# Shaping a nanobody against a bacterial cupin protein

The target is a bacterial cupin domain-containing protein: MRLEPRRPSTKGPANMFTGDVWFEVIAAPQPAPSRMRVNSVHFAPGARTAWHVHAVGQTVHVTEGCGLIQSRGGEVTEMRPGDTVYTPPGEWHWHGAAPDTLMTHLAMWEAPEEGAESEWGDLVTDEEYRSRT

The starting nanobody, numbered sequentially along its chain, is: DVQLVESGGGLVQPGGSLRLSCAASGRTSDLFEMGWFRQAPGKEREFIGAINLVFGGPYYALSEKGRFTISRDNSKNTLYLQMNSLRPEDTAVYYCAAGERFSSGRAERFDYWGQGTLVTVSS

Predicted starting complex, target first:
Amino acid sequence: MRLEPRRPSTKGPANMFTGDVWFEVIAAPQPAPSRMRVNSVHFAPGARTAWHVHAVGQTVHVTEGCGLIQSRGGEVTEMRPGDTVYTPPGEWHWHGAAPDTLMTHLAMWEAPEEGAESEWGDLVTDEEYRSRT
Amino acid sequence: DVQLVESGGGLVQPGGSLRLSCAASGRTSDLFEMGWFRQAPGKEREFIGAINLVFGGPYYALSEKGRFTISRDNSKNTLYLQMNSLRPEDTAVYYCAAGERFSSGRAERFDYWGQGTLVTVSS
């Protein structure tokens, strides 16, 4: 067994996040057979990911605050601490904090055996972010 | 420390294709990005593109016209640059780079560099 060193928080890059987003790497893929990735991601109020998709899907588990998540073509859904959201392979989505509240979640996915782990698209505009039913 | 070793450079005719490889070794688990630069004689080093190793996915310089593709072996530590429809102006030394932070294509933000591999496109 190996005690992994603690990694510092890192600011998320501007081409993938709107607003202030910080993350820590909790787990990265080990040599085969493990392909797991886990990040803890911290969103300032109003901050969010770009539209993206994971090759083998993504699980998001909220640990703090209030989050928002939307799949392309769907409605914006609220996430609260303890909520878990799964986005299947091929489903484009974004997630982030609500306008007035920070949000922290775990993001969990797997590296596929071959090919890219994810694809990232456009930033979520303020109009999209504020959209309602 | 991380060591980067490029390979696959050489002489190719215009219109041809070439795939460069970059083998990474050492302490690679802390890397956030791996990418490709090139430097033609008498010119500044030019960013081609990179792969984000934390969130996934390649990205390219705004000037890139889709002839070059960056990929990575997921069993890992090898980065590829597939170059298609090569032109004489693509003649340059091609460098692999890696960093422990996000670069946005800025060379000073990459911590490790390979020795470079020469690509010559000439009839």
């Amino acid at each position: 067994m190996r005690l992994e060193p603690r990694r510092p928080s890192t600011k998320g890059p501007a081409n993938m996040f709107t607003g202030d987003v910080w993350f820590e790497v909790i787990a990265a893929p080990q040599p085969a057979p493990s392909r797991m990735r886990v990040n803890s991601v911290h969103f300032a109020p109003g901050a969010r990911t770009a539209w993206h998709v994971h090759a083998v899907g993504q699980t998001v588990h909220v640990t703090e605050g209030c989050g928002l998540i939307q799949s392309r073509g769907g409605e914006v859904t609220e996430m609260r601490p303890g909520d878990t959201v799964y986005t299947p392979p091929g489903e484009w989505h974004w997630h982030g904090a609500a306008p007035d509240t920070l949000m922290t979640h775990l993001a969990m996915w797997e590296a596929p055996e071959e090919g890219a782990e994810s694809e990232w698209g456009d930033l979520v505009t303020d109009e999209e972010y504020r959209s309602r039913t | 420390d991380v060591q980067l070793v490029e390979s696959g450079g050489g002489l190719v005719q215009p219109g041809g294709s070439l795939r460069l490889s970059c083998a990474a070794s050492g302490r690679t688990s802390d890397l956030f990005e791996m990418g490709w630069f090139r430097q033609a004689p008498g010119k500044e080093r030019e960013f081609i593109g990179a792969i984000n190793l934390v969130f996934g996915g390649p990205y390219y310089a705004l000037s890139e016209k889709g002839r070059f593709t960056i990929s990575r072996d997921n069993s890992k530590n090898t980065l590829y640059l597939q170059m298609n429809s090569l032109r004489p102006e693509d003649t340059a030394v091609y460098y692999c780079a890696a960093g422990e932070r996000f670069s946005s294509g800025r060379a000073e933000r990459f911590d490790y560099w390979g020795q470079g591999t020469l690509v010559t496109v000439s009839s």

All structures and binding effects described here are computed, and none is measured.

## CDR1 and the tip of CDR2

What does S29Y do, placing a large aromatic side chain in the binder's CDR1?

Result: It ranks worse than the starting design, which remains the parent sequence. S29 only grazes target R7, and the tyrosine variant has no reliable predicted placement, so contacts cannot explain the drop.

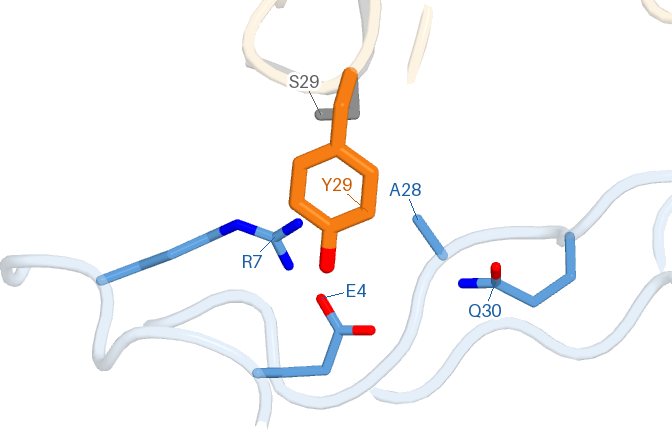
S29Y is overlaid on the parent's pose near target E4, R7, A28 and Q30, with the old side chain gray, the new one orange and target residues blue. The close-ups each come from a single predicted structure, whose polar contacts are dashed; the text goes by what most predictions agree on, which may be fewer bonds.

How does a negative charge in CDR2 fare, through L53E?

Result: The variant scores far below the parent sequence. L53 makes a backbone hydrogen bond to target R37. Glutamate might seem a natural partner for that arginine, yet no dependable complex emerges. One possibility is that the carboxylate loses water without reaching a good salt-bridge geometry.

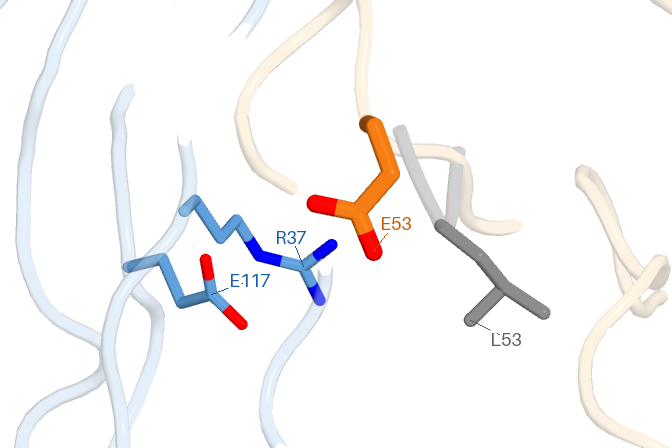
L53E is laid onto the parent's pose beside target R37 and E117.

What happens with V54P+S104D, which puts proline in CDR2 and aspartate in CDR3?

Result: The pair is predicted to bind better and becomes the parent sequence. V54 rests against target F23. P54 keeps that contact, reaches target V25 and adds a backbone hydrogen bond to target N39, while binder G57 gains one to target S118. Position 104 has no consistent contact before or after. Proline may hold the loop in a shape that suits these target strands, but this round does not separate the mutations.

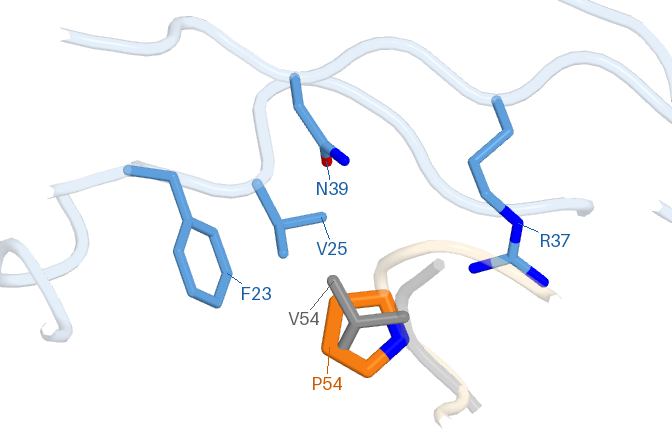
V54P is shown with target F23, V25, R37 and N39.

## Around target M16, F23 and W120

Suppose two of the binder's phenylalanines, in CDR2 and CDR3, change together: what follows from F55I+F102Y?

Result: This combination ranks worse and is dropped. In the parent sequence, F55 nestles among target M16, F17, F23 and W120 and makes a backbone hydrogen bond to target S118. F102 lies against target T10, P13 and F23. The variant cannot be placed with confidence. A shorter, branched isoleucine or an added hydroxyl could disturb these largely nonpolar contacts, and neither can be singled out.

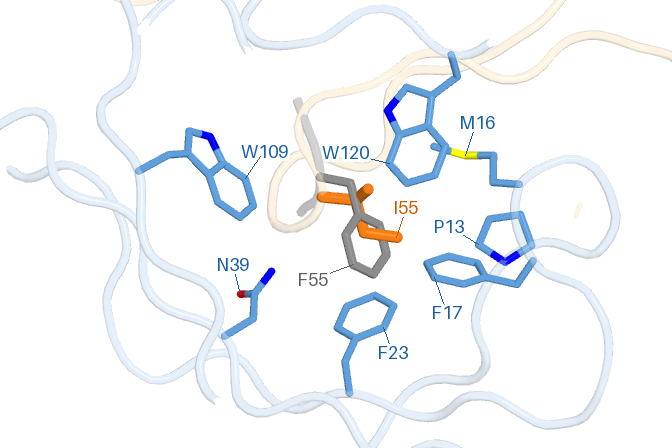
F55I appears among target residues including M16, F17, F23 and W120.

And N52L, which trades a polar CDR2 side chain for a nonpolar one of similar size?

Result: It scores below the parent sequence. N52 touches target M16, whereas leucine touches target P13. Binder Y59 picks up target N15, but binder F102 loses target F23. The leucine seems to rearrange the local packing without improving it.

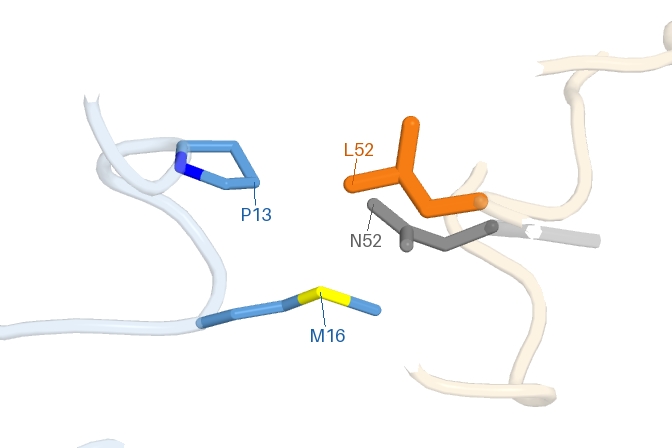
N52L is drawn beside target P13 and M16.

What comes of removing a CDR2 proline with P58A?

Result: The design ranks better, and A58 is carried forward. P58 leans on target A116, while A58 forms backbone-to-backbone hydrogen bonds with target S118 and W120. Binder Y60 gains contact with target E119 and binder D104 with target N15, although binder F55 gives up its bond to target S118. Alanine has the backbone NH that proline lacks, which probably lets this stretch pair with the target strand.

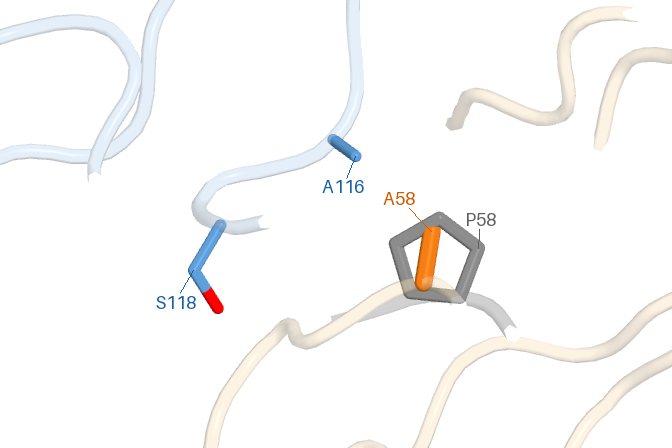
P58A is shown next to target A116 and S118.

How does F55M fare, exchanging a rigid CDR2 ring for a flexible chain?

Result: Methionine scores above phenylalanine and joins the parent sequence. F55 contacts target M16, F17 and F23 just before this round, and M55 keeps these while also reaching target W120. An unbranched hydrophobic chain may adapt more closely to this aromatic pocket. Phenylalanine also reaches target W120 in earlier designs, so that contact alone is unlikely to be the explanation.

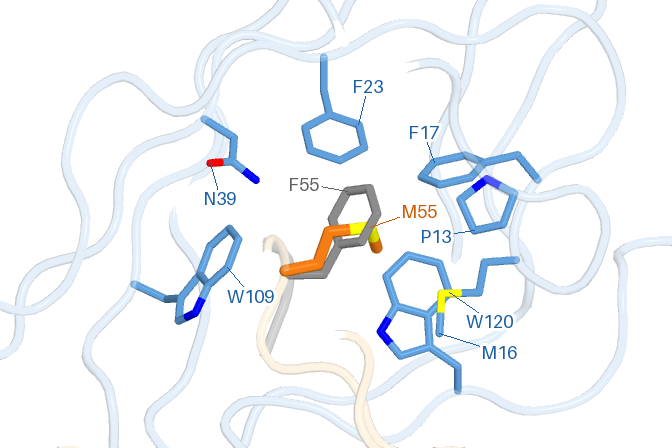
F55M is surrounded by target residues including M16, F17, F23, W109 and W120.

What if the neighbouring binder position loses its side chain, in P54G?

Result: The variant is predicted to bind far worse. P54 now sits against target F23 and makes a backbone hydrogen bond to target R37. Glycine keeps that bond and adds one to target N39, but loses the F23 contact.

Elsewhere, binder I51 and N52 part from target A116 and M16, respectively, and binder G56 loses its backbone bond to target S118. Binder F32 gains target T10 and binder F102 gains target N15, apparently too little to compensate. Proline probably supplies both a nonpolar surface and a restraint on the loop.

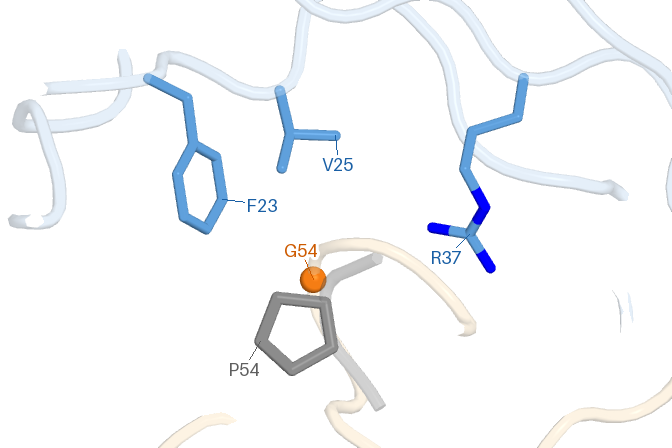
P54G is shown with target F23, V25 and R37.

And what about an aromatic ring at the same position, P54F?

Result: It too falls far below the parent sequence, so proline stays. No trustworthy arrangement emerges to compare with proline's contacts at target F23 and R37. Since glycine and phenylalanine both rank far worse, the position seems to favor proline's compact size and restricted backbone.

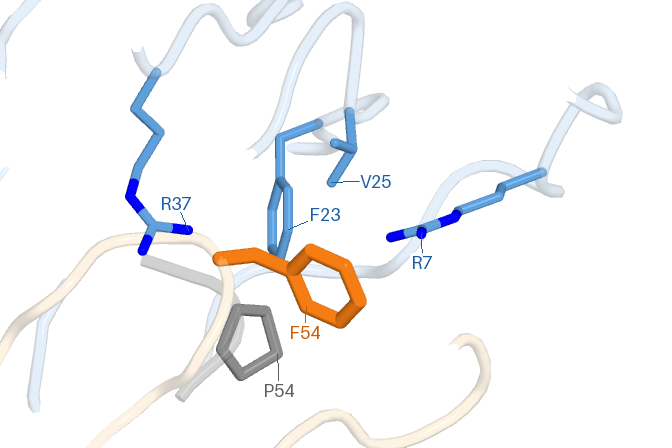
P54F is drawn near target R7, F23, V25 and R37.

How does the pocket respond to M55V, a shorter, branched side chain?

Result: Valine ranks far worse. It still touches target F23 and W120 but misses M16 and F17, which methionine reaches. Binder I51 loses target A116 and binder D104 loses target N15. Binder F102 exchanges target T10 for N15, and binder F32 takes up T10. Valine is probably too short to span the pocket, so hydrophobicity alone appears insufficient.

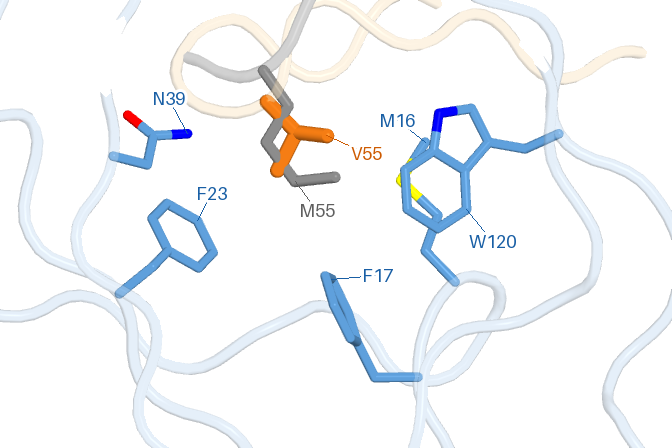
M55V sits among target M16, F17, F23, N39 and W120.

What does a charge do at binder position 52, with N52E?

Result: Predicted binding is far worse, and N52 stays. Asparagine lies against target M16, while the glutamate variant yields no convincing complex. A longer, charged side chain may be hard to accommodate beside that nonpolar residue. Together with leucine's result, this suggests a preference for a small, neutral, polar side chain.

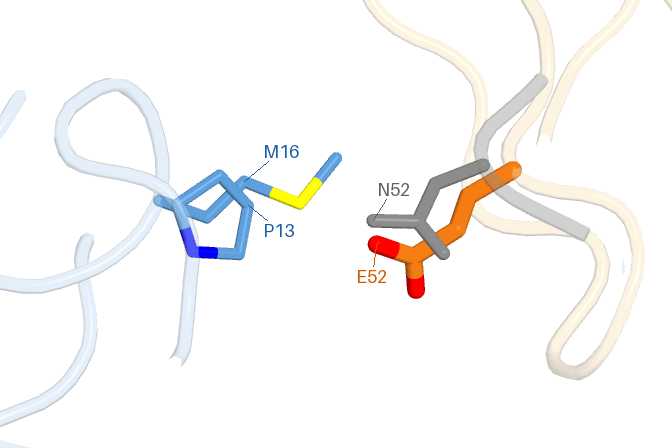
N52E is superimposed on the parent's pose beside target P13 and M16.

## CDR2 along the target's strands

What follows when G56Y gives a CDR2 glycine a large side chain?

Result: The mutation scores far below the parent sequence. G56 pairs its backbone with those of target E117 and S118, and with tyrosine the binder's placement becomes uncertain. Glycine may permit a close approach or a backbone bend that larger residues resist.

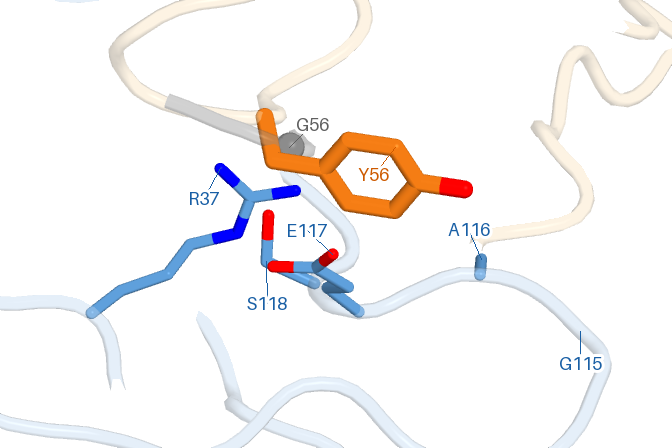
G56Y is shown with target R37, G115, A116, E117 and S118.

How about lysine there, together with isoleucine in CDR3, as G56K+F102I?

Result: Together they rank far worse. K56 retains the backbone bonds to target E117 and S118 and presses against target R37 and E117, bringing its positive charge close to the arginine's. I102 keeps target P13 but loses T10. Binder P54 loses its bond to target R37 and binder I51 leaves target A116, while binder Y59 gains target N15. Charge repulsion and reduced CDR3 packing are both plausible costs, in unknown proportion.

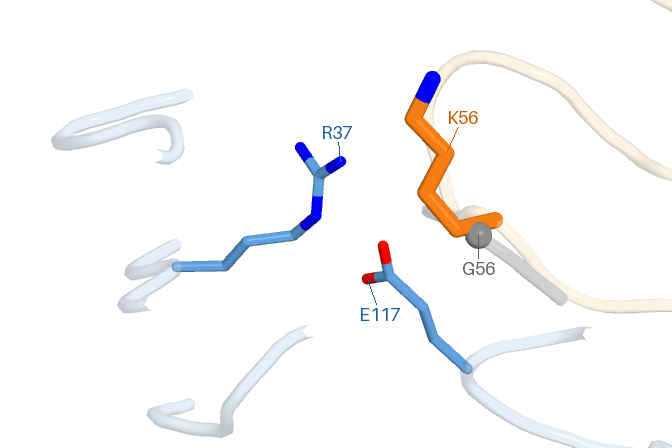
G56K is drawn beside target R37 and E117.

What happens with M55F+R109S, restoring the CDR2 phenylalanine while removing a CDR3 charge?

Result: This variant is predicted to bind far worse than the parent sequence. Like methionine, F55 contacts target M16, F17, F23 and W120, and it adds a backbone hydrogen bond to target S118. Neither residue at binder position 109 touches the target consistently. The contacts do not explain the loss. The earlier F55M round favors methionine, but an indirect effect of R109S is also possible.

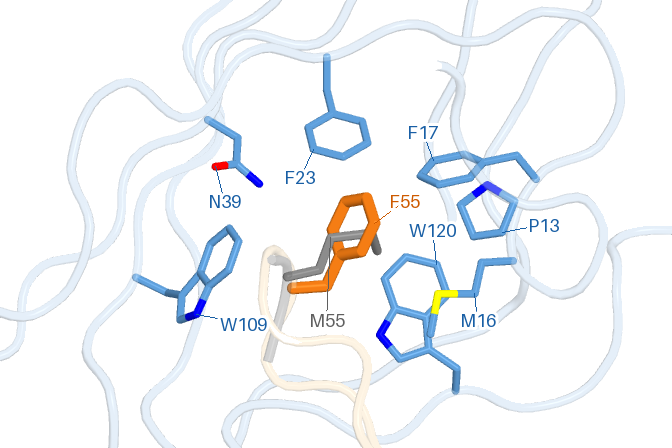
M55F appears with target residues including M16, F17, F23 and W120.

What if two CDR2 side chains grow at once, in P54Y+A58R?

Result: The pair scores far below the parent sequence. Y54 preserves proline's contacts with target F23 and R37. R58 keeps the backbone pairing with target S118 and W120, touches target A116 and E119, and forms a salt bridge with the latter. However, binder I51, N52 and M55 lose target A116, M16 and W120, respectively. The added bulk may displace the loop, though either mutation could be responsible. A new salt bridge does not guarantee a better rank.

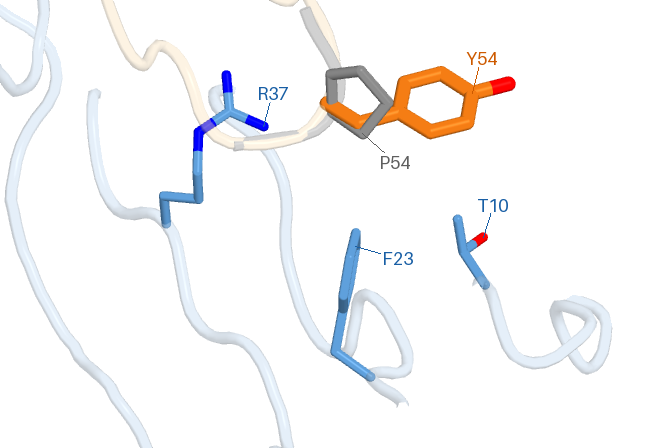
P54Y is shown near target T10, F23 and R37.

## CDR3 and the loop around target N15

How does D104Y fare, replacing a small acidic CDR3 residue with an aromatic one?

Result: It ranks far worse and is not kept. D104 touches only target N15, while tyrosine spreads across target P13, A14 and N15. Meanwhile binder I51, M55 and Y80 lose target A116, W120 and E114, respectively. The larger local footprint may tilt the nanobody away from contacts across the interface.

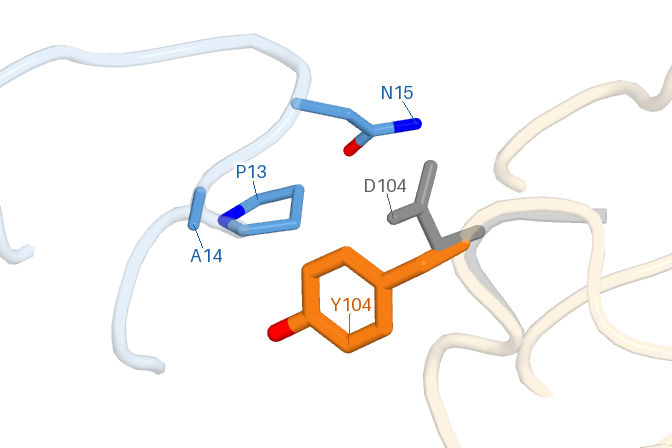
D104Y is drawn against target P13, A14 and N15.

## The interface as a whole

The best design carries V54P+F55M+P58A+S104D. It ranks far better than the start, and its interface is predicted with moderate confidence.

Its sequence is: DVQLVESGGGLVQPGGSLRLSCAASGRTSDLFEMGWFRQAPGKEREFIGAINLPMGGAYYALSEKGRFTISRDNSKNTLYLQMNSLRPEDTAVYYCAAGERFSDGRAERFDYWGQGTLVTVSS

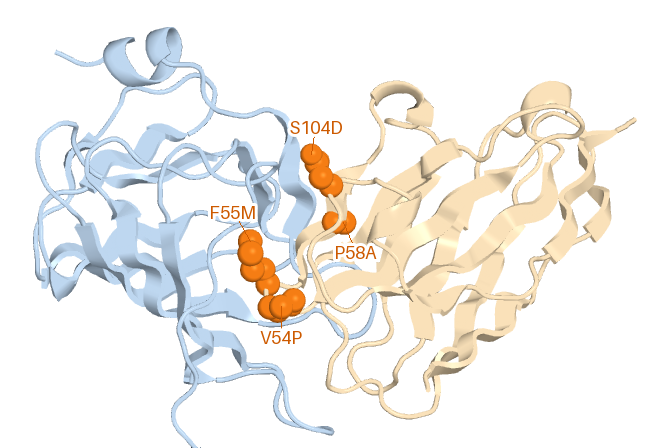
The whole final complex shows the target in pale blue and the binder in pale orange, with side chains that differ from the start as orange spheres.

The predictions favor a binder whose CDR2 carries the interface. It has flexible, hydrophobic M55 spanning target M16, F17, F23 and W120, compact P54 against target F23, and small, neutral N52 beside target M16. Binder G56 and A58 let the backbone pair with the target between E117 and W120. In support, binder F102 covers target T10 and P13, binder D104 meets target N15, and framework R19 forms a salt bridge with target E114.

The same predictions argue against glutamate at binder positions 52 and 53, leucine at 52, glycine or an aromatic ring at 54, a short branched side chain at 55, bulk at 56 or 104, and proline at 58. They favor keeping the pocket filled and the backbones paired over adding contacts that unsettle either.